Design review of a minibinder against thiopurine S-methyltransferase

The starting design was a 64-residue minibinder with three helices, modelled against thiopurine S-methyltransferase from Gammaproteobacteria. Its third helix formed most of the interface, with the second helix alongside. All structures and binding outcomes here are computer predictions, judged by a model's score for the interface, and none was measured.

Target sequence: MISEDNSLWLSMWKNGHTDFHQTSVNQQLQDYWHQLNIPTMGRVLVPLCGKSKDLIWLARRGYEVIGIELSSIAVRAFFEENNLKPKKTRCGNFTVWRHGHIRIFCGDIFVLKSTDIGKIDAIYDRAALSALPETIRKLYVTTLLSFMPFLKPMLLLTTEDADPLRTTDSQALIDSEISDLYSPHFAIEVWYGDSYQANQVHETVNKVYQMNIRVFGTENIT

Starting sequence: MSHFDLADVMAGPNREAYLKFMRRMNRKFKEFLEENGDTPASRRMLYFQFILAFENLARELERQ

Predicted starting complex, target first:
């Protein structure tokens, strides 16, 4: 399951099938990130980051940015396209590419140890959970939580099928309930973004989820 | 928020850009399936790529 998905993503990058890449910083990141109230110098984890320019935006706002990406082709493209000259080191099964406040761990996120990345202060997830098949999503969430022995806020941006009843399992985007994955751990706020109809039968919606740390005893105050 | 109306695209000045995009995506899909096999996993990954690529096109066309 994981090894098959990894092989397909490696093939995608190898053959230049990168039309999913946003050439500019994600607008929802820019609009909603401040609501997490993450202190400057905070460490932000960006799982399955590809060559996303969102890493640059986060670094420019004063964060220490930790990206995780399987494809060395993607990681190289990130630094080359942004005119950054990285230094590379080894960390277990990972090659770590670093420039300034950006480090990208090149390897499989499912074998990453929390001790390798240190204490994080937030997670930014865009096109990571959405990219995974349903059968892997629970393990992915468990893996992310393992990096946070004390929970930290998350911003999750998804692309979801607007009508989950019309998709097949083999073609479905994220259509499982995010609440089942995350509500055991977080208080969740949701905002709706744009809707797109790519053809007569496929409609999707972008959503923003803010995963907040629960505060004991506040919900019953009168 | 903005959204993309396919009927308007097919009736308007963006029709050729949309059709060119669809031809390119279909060609890339065929190549990917030939290399990796035509399986539920490979088709799901192509669907994910298609949807995000289409969002990029839609945003670009709306900026005109």
């Amino acid at each position: 399951m994981i090894s098959e998905d990894n092989s397909l993503w490696l093939s995608m990058w190898k053959n230049g099938h990168t039309d999913f890449h946003q050439t500019s910083v994600n607008q929802q990141l820019q609009d909603y990130w401040h609501q997490l109230n993450i202190p400057t110098m905070g460490r932000v984890l960006v799982p399955l980051c590809g060559k996303s320019k969102d890493l640059i935006w986060l670094a420019r706002r004063g964060y220490e940015v930790i990206g995780i990406e399987l494809s060395s082709i993607a990681v190289r493209a990130f630094f080359e396209e942004n005119n950054l000259k990285p230094k590379k080191t080894r960390c277990g099964n990972f090659t770590v590419w670093r420039h300034g406040h950006i480090r990208i761990f090149c390897g499989d996120i499912f074998v990453l140890k929390s001790t390798d990345i240190g204490k994080i202060d937030a997670i930014y997830d865009r096109a990571a959970l959405s990219a995974l098949p349903e059968t892997i999503r629970k393990l992915y969430v468990t893996t992310l939580l393992s990096f946070m022995p004390f929970l930290k806020p998350m911003l999750l941006l998804t692309t979801e099928d607007a009508d989950p009843l019309r998709t097949t399992d083999s073609q479905a985007l994220i259509d499982s309930e995010i609440s089942d994955l995350y509500s055991p751990h977080f208080a969740i706020e949701v905002w709706y973004g744009d809707s797109y109809q790519a053809n007569q039968v496929h409609e999707t919606v972008n959503k923003v989820y803010q995963m907040n740390i629960r505060v004991f005893g506040t919900e019953n105050i009168t | 928020m903005s959204h993309f109306d396919l009927a308007d695209v097919m009736a308007g000045p963006n029709r050729e850009a949309y059709l060119k995009f669809m031809r390119r995506m279909n060609r890339k899909f065929k190549e990917f399936l030939e290399e990796n096999g035509d399986t539920p996993a490979s088709r799901r990954m192509l669907y994910f790529q298609f949807i995000l690529a289409f969002e990029n096109l839609a945003r670009e066309l709306e900026r005109q």

On the binder's third helix, F48 sat among target W9, A127, S130 and A131, while F54 lay along the target strand from Y196 to A198. On the second helix, F32 covered target L8, S11, M12 and H17, and R24 and K28 formed salt bridges with target D19. Residues below belong to the binder unless marked as the target's, and the parent is the best design at that point.

The first variant, P40S+R59K, was far inferior to the starting design by the score. Both positions lay in the third helix, where P40 had no stable contact and R59 hydrogen-bonded to target Y196. The variant could not be placed reliably. The shorter lysine may have missed that bond, or losing proline may have altered the start of the helix.

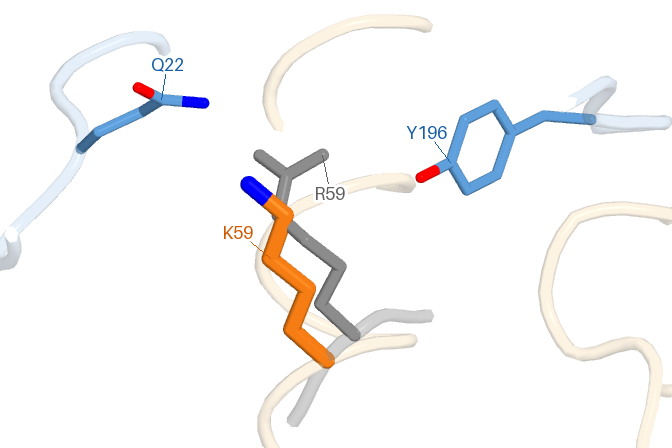
R59K overlaid on the parent's pose near target Q22 and Y196, with the old side chain gray, the new one orange and target residues blue. These views use one predicted model apiece and draw its polar contacts as dashes; some don't hold up in repeat predictions, and the text doesn't count them.

S2I+H3K+M45L scored about level with the parent and was not kept. Near the N-terminus, S2 had made a backbone hydrogen bond to target D194, whereas I2 only grazed target S195, as did both histidine and lysine at position 3. In the third helix, L45 covered target L8, W9 and M12 just as methionine had, suggesting that either hydrophobic side chain suited this patch.

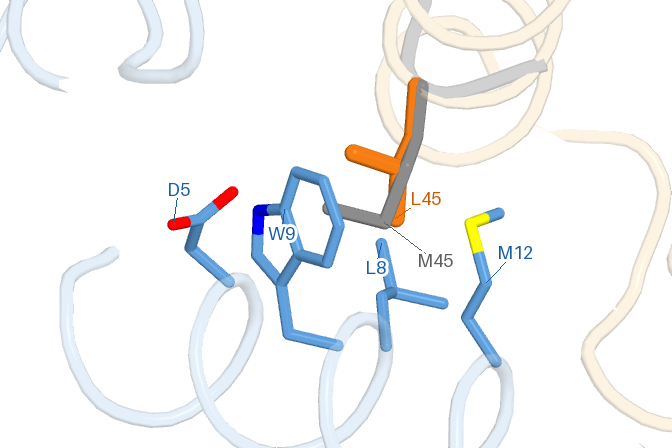
M45L beside target D5, L8, W9 and M12.

By the score, M25L+N36V+Y47F was much inferior. In the parent's second helix, M25 had rested on target D19, and N36 had touched target L8 and hydrogen-bonded to target S11. Y47, in the third, had bonded to target D161 and leaned on target H202. No dependable pose emerged. Valine and phenylalanine cannot make side-chain hydrogen bonds, a plausible cost, though no substitution was tested alone.

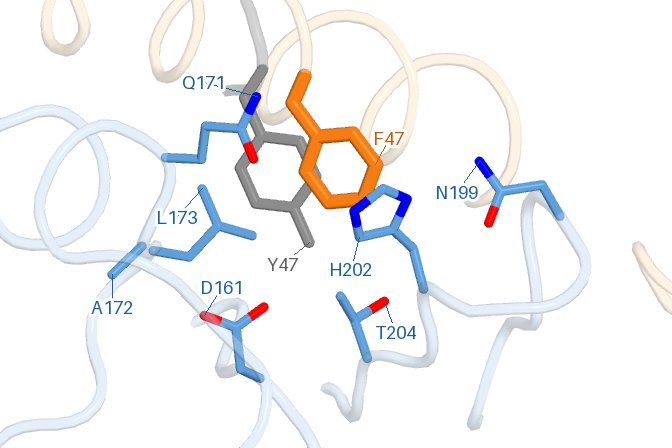
Y47F on the parent's pose, with target residues including D161 and H202.

L6M+E35D+A53R also proved far inferior. L6 in the first helix had touched target N199, E35 in the second had hydrogen-bonded to target N15, and A53 in the third had sat against target D19. The variant's placement was uncertain. Although arginine complements aspartate in charge, it may have been too large for an alanine's space, and the shorter D35 may have fallen short of its partner.

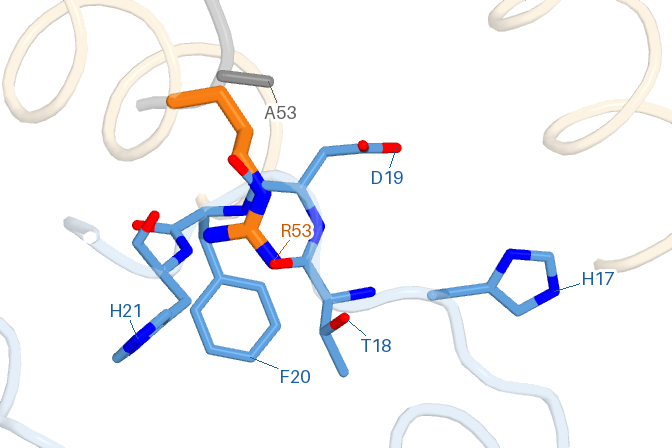
A53R on the parent's pose, beside the target loop from H17 to H21.

The pair F54S+A58V scored far below the parent. F54 had spread over target Y196, Q197 and A198, and A58, a helical turn away, had also met target Y196. The model found no convincing arrangement for the variant. Serine probably gave up a broad nonpolar contact, while branched valine suits a helix less well than alanine.

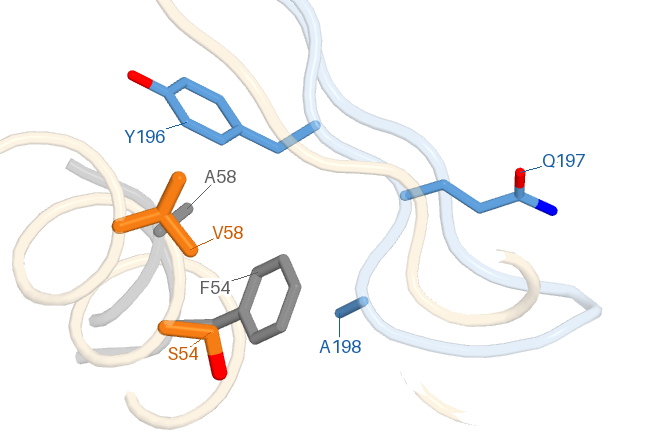
F54S and A58V on the parent's pose, facing target Y196, Q197 and A198.

N36Q+M45D was inferior by a wide margin. The binder took a different pose in which neither new residue held a lasting contact, giving up those of N36 with target L8 and S11 and of M45 with target L8, W9 and M12. Burying a charged aspartate in that hydrophobic patch would be costly, although the longer glutamine may have contributed.

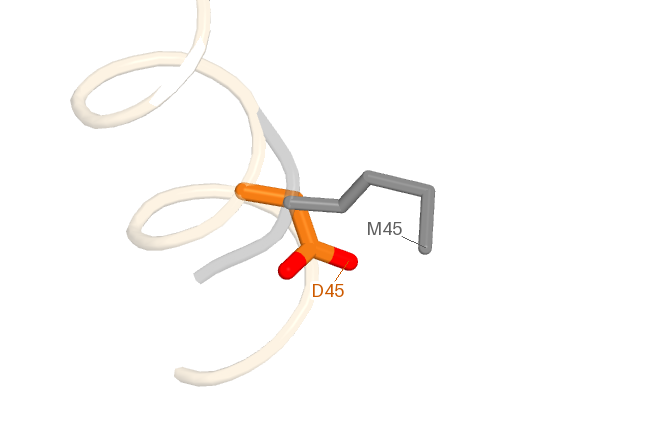
M45D with the parent laid onto the variant's pose, with no target residue near enough to draw.

Next came R24H+R43H+Q49I, which the score rated far inferior. R24 had paired with target D19, and R43 in the third helix had lacked a steady partner. Q49, further along it, had touched target M12, H17 and F20 and bonded to the backbone of that histidine. In a changed pose, H24 met target L8, I49 met target I2, and H43 touched target L139 and bonded to the backbone of target T135. These contacts apparently did not make up for the original polar ones.

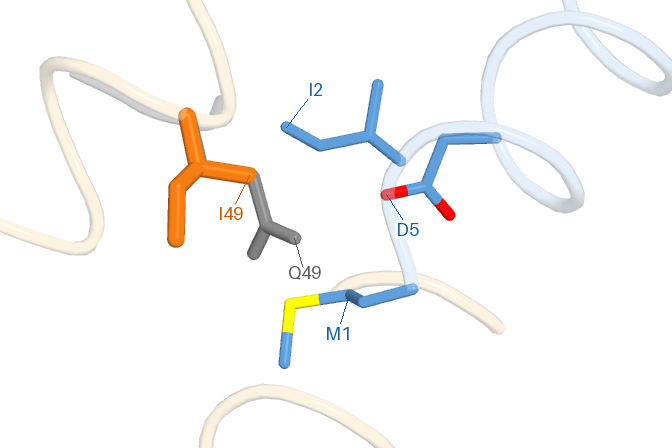
Q49I with the parent laid onto the variant's pose, near target M1, I2 and D5.

K28R+F54Y left the score essentially unchanged, and the parent stayed. R28 kept lysine's contact with target H17 and salt bridge to target D19, adding a bond to the backbone of target G16. Y54 shifted from the stretch around target Y196 to target H202 and T204, bonding to the histidine's backbone. Elsewhere, I51, E55 and E62 gained contacts with target D161, T159 and Y196, respectively, while L6, Y18 and Y47 lost theirs with target N199, A198 and H202. Gains and losses seem to have cancelled.

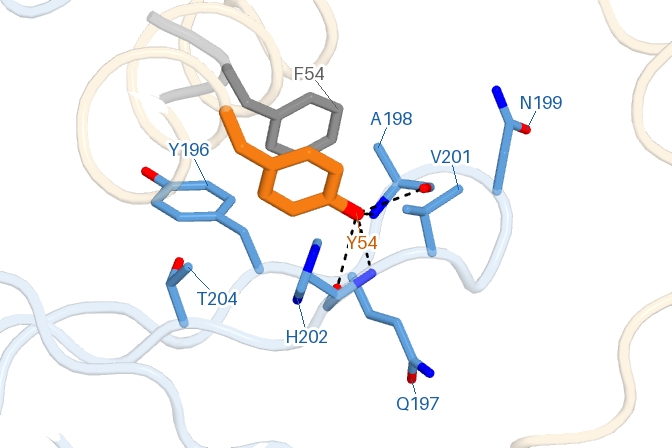
F54Y among target residues including Y196, A198, H202 and T204.

With E35K+F48L+F50M, the design was greatly inferior by the score. E35 had bonded to target N15, F48 had filled the site between target W9 and A131, and F50, also in the third helix, had rested on target A198. No reliable pose showed what replaced these contacts. The smaller leucine may have underfilled the site, but the loss of the other ring or the charge reversal could also have mattered.

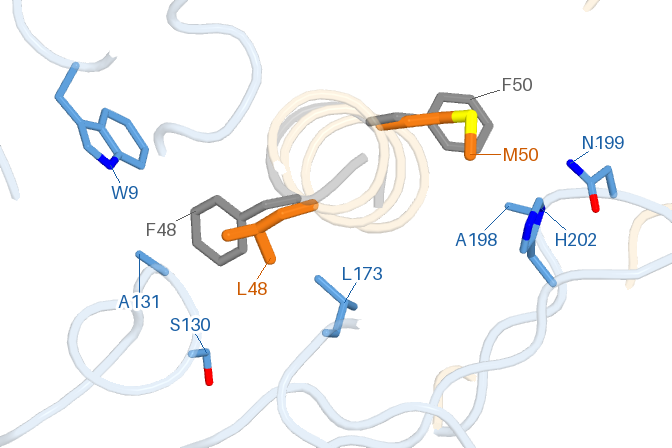
F48L and F50M on the parent's pose, with target residues including W9, S130, A131 and A198.

E35M+N56Y likewise came out far inferior. Besides removing the group that bonded to target N15, it replaced a third-helix asparagine that had touched target Q22 and hydrogen-bonded to the backbone of target D19 and H21. The complex was not predicted with confidence. A compact amide fits an exposed loop backbone in a way that a bulky tyrosine probably could not.

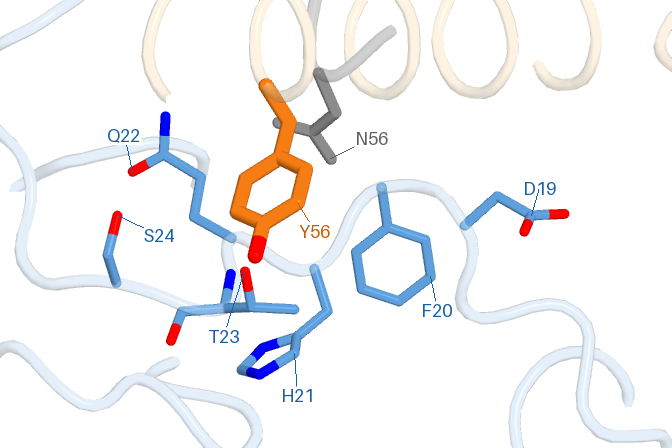
N56Y on the parent's pose, along target residues D19 to S24.

The score put Y47E+Q49N+I51T far beneath the parent. These third-helix positions had engaged target D161 and H202 through Y47, target M12, H17 and F20 through Q49, and target T204 through I51. With no trustworthy pose, the cause stayed open. Glutamate may have been repelled by target D161, and threonine offered less nonpolar surface than isoleucine.

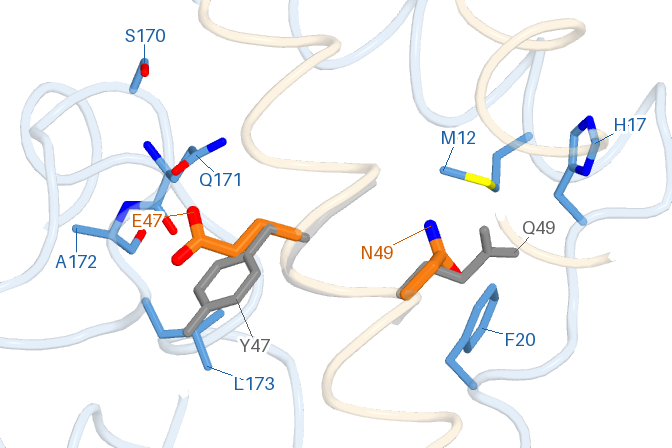
Q49N and Y47E on the parent's pose, near target M12, H17, F20 and S170 to L173.

N36Y+I51Y was markedly inferior, scoring far below the parent. N36 had fitted against target L8 and S11, and I51 against target T204, but the variant had no well-defined placement. Large rings at these positions may have crowded surfaces that were already in contact.

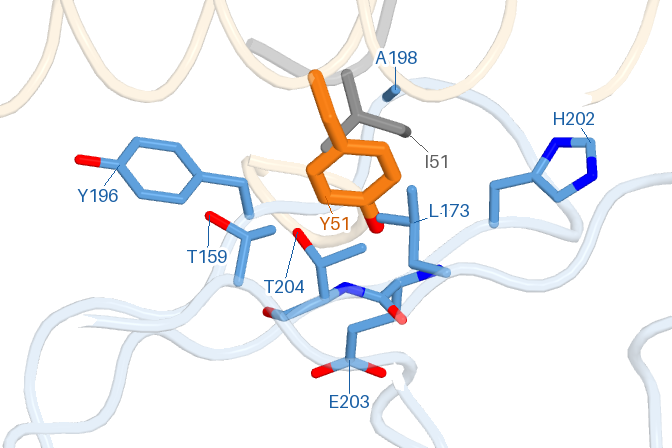
I51Y on the parent's pose, with target residues including T159, Y196 and T204.

Q49N+E55Q was superior by the score and became the parent. The shorter N49 kept contact with target M12 and F20, gave up target H17 and its backbone bond, and gained target W9. Also in the third helix, Q55 lay on target Y196 and bonded to target N206 just as glutamate had. A closer fit at 49 or the removal of a partly buried charge at 55 could explain the gain. Q49N had also appeared in the far inferior Y47E+Q49N+I51T, so the accompanying substitutions mattered.

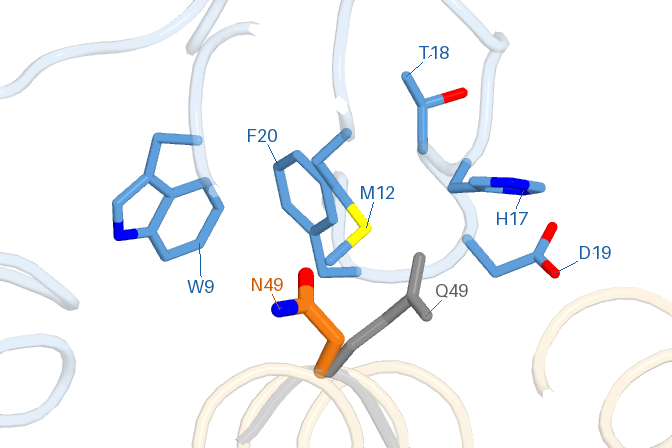
Q49N beside target W9, M12 and the loop from H17 to F20.

Against this new parent, Y18A+L46G+N56E was far inferior. Y18 in the second helix had bonded to the backbone of target A198, L46 had only brushed target M12, and N56 had bonded to the backbone of target D19, F20 and H21. The model did not settle on a pose. Alanine lacks the hydroxyl, glycine may have loosened the third helix, and glutamate cannot donate hydrogen bonds as an amide does and would bring negative charge near target D19.

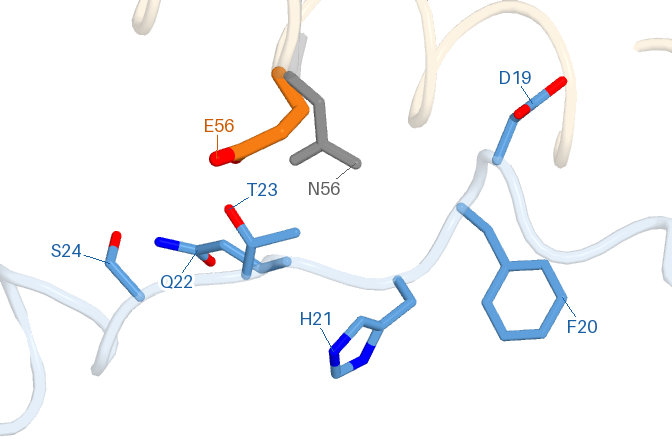
N56E on the parent's pose, along target residues D19 to S24.

H3K+L6A+M45L proved superior by the score and was carried forward. Where H3 had barely reached target S195, K3 hydrogen-bonded to target Q197 and formed a salt bridge with target E203. A6 exchanged leucine's contact with target N199 for one with target A198 and a backbone-to-backbone bond with target Q197. L45 kept target L8 and W9 but left target M12. Elsewhere, D5, K28 and R44 gained packing against target Q197, D19 and L132, respectively, while A41 lost target E4, and N49's packing and N56's bond at target F20 disappeared. The small alanine may have let the N-terminus lie closer to the target strand. H3K and M45L had earlier brought no gain, but that was with S2I and another parent, so L6A cannot take sole credit.

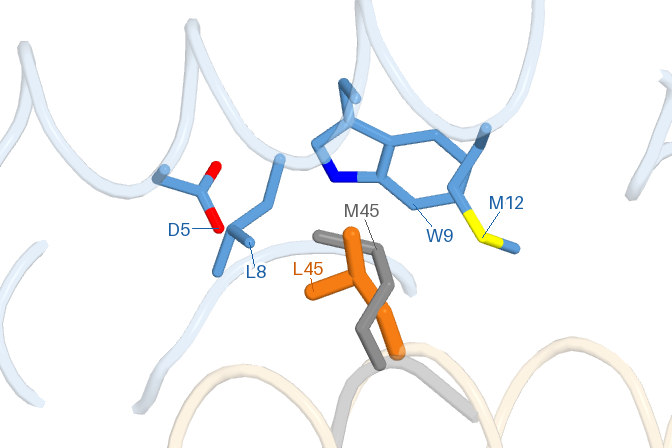
M45L with target D5, L8, W9 and M12.

The best design overall was therefore H3K+L6A+M45L+Q49N+E55Q, far superior to the start by the score and with a confidently predicted interface.

Final sequence: MSKFDAADVMAGPNREAYLKFMRRMNRKFKEFLEENGDTPASRRLLYFNFILAFQNLARELERQ

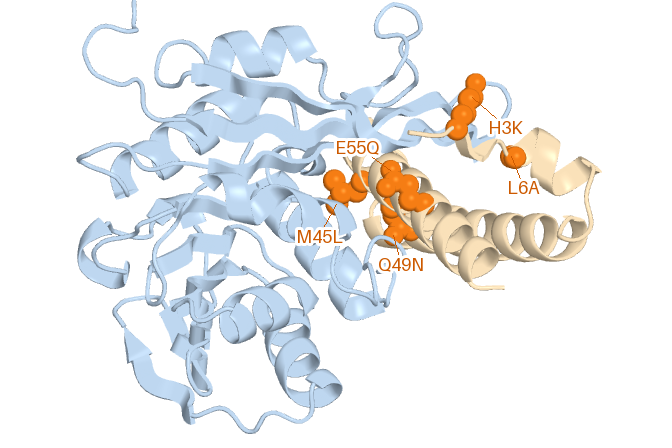
The whole final complex, with the target pale blue, the binder pale orange and side chains that differ from the start as orange spheres.

The predictions favor a binder with a hydrophobic center: aromatics at 48 against target W9, F20 and A131, at 32 against target L8 and M12, and at 54 near target Y196, where tyrosine was tolerated alongside K28R. Position 45 suits leucine or methionine. Around target D19, they favor positive side chains at 24 and 28, compact amides at 49 and 56, both bonded to that loop's backbone in the final model, and a small residue at 53. Along the target strands, they favor tyrosines at 18 and 47 for target A198 and D161, glutamine at 55 for target T159 and N206, and an N-terminus that pairs with the backbone of target S195 and Q197, carrying lysine at 3 and alanine at 6.

What to avoid is less certain, because every substitution came in company. The predictions disfavored combinations that put acids at 45, 47 or 56, removed the rings at 48 or 54, or added bulk at 36, 51, 53 or 56.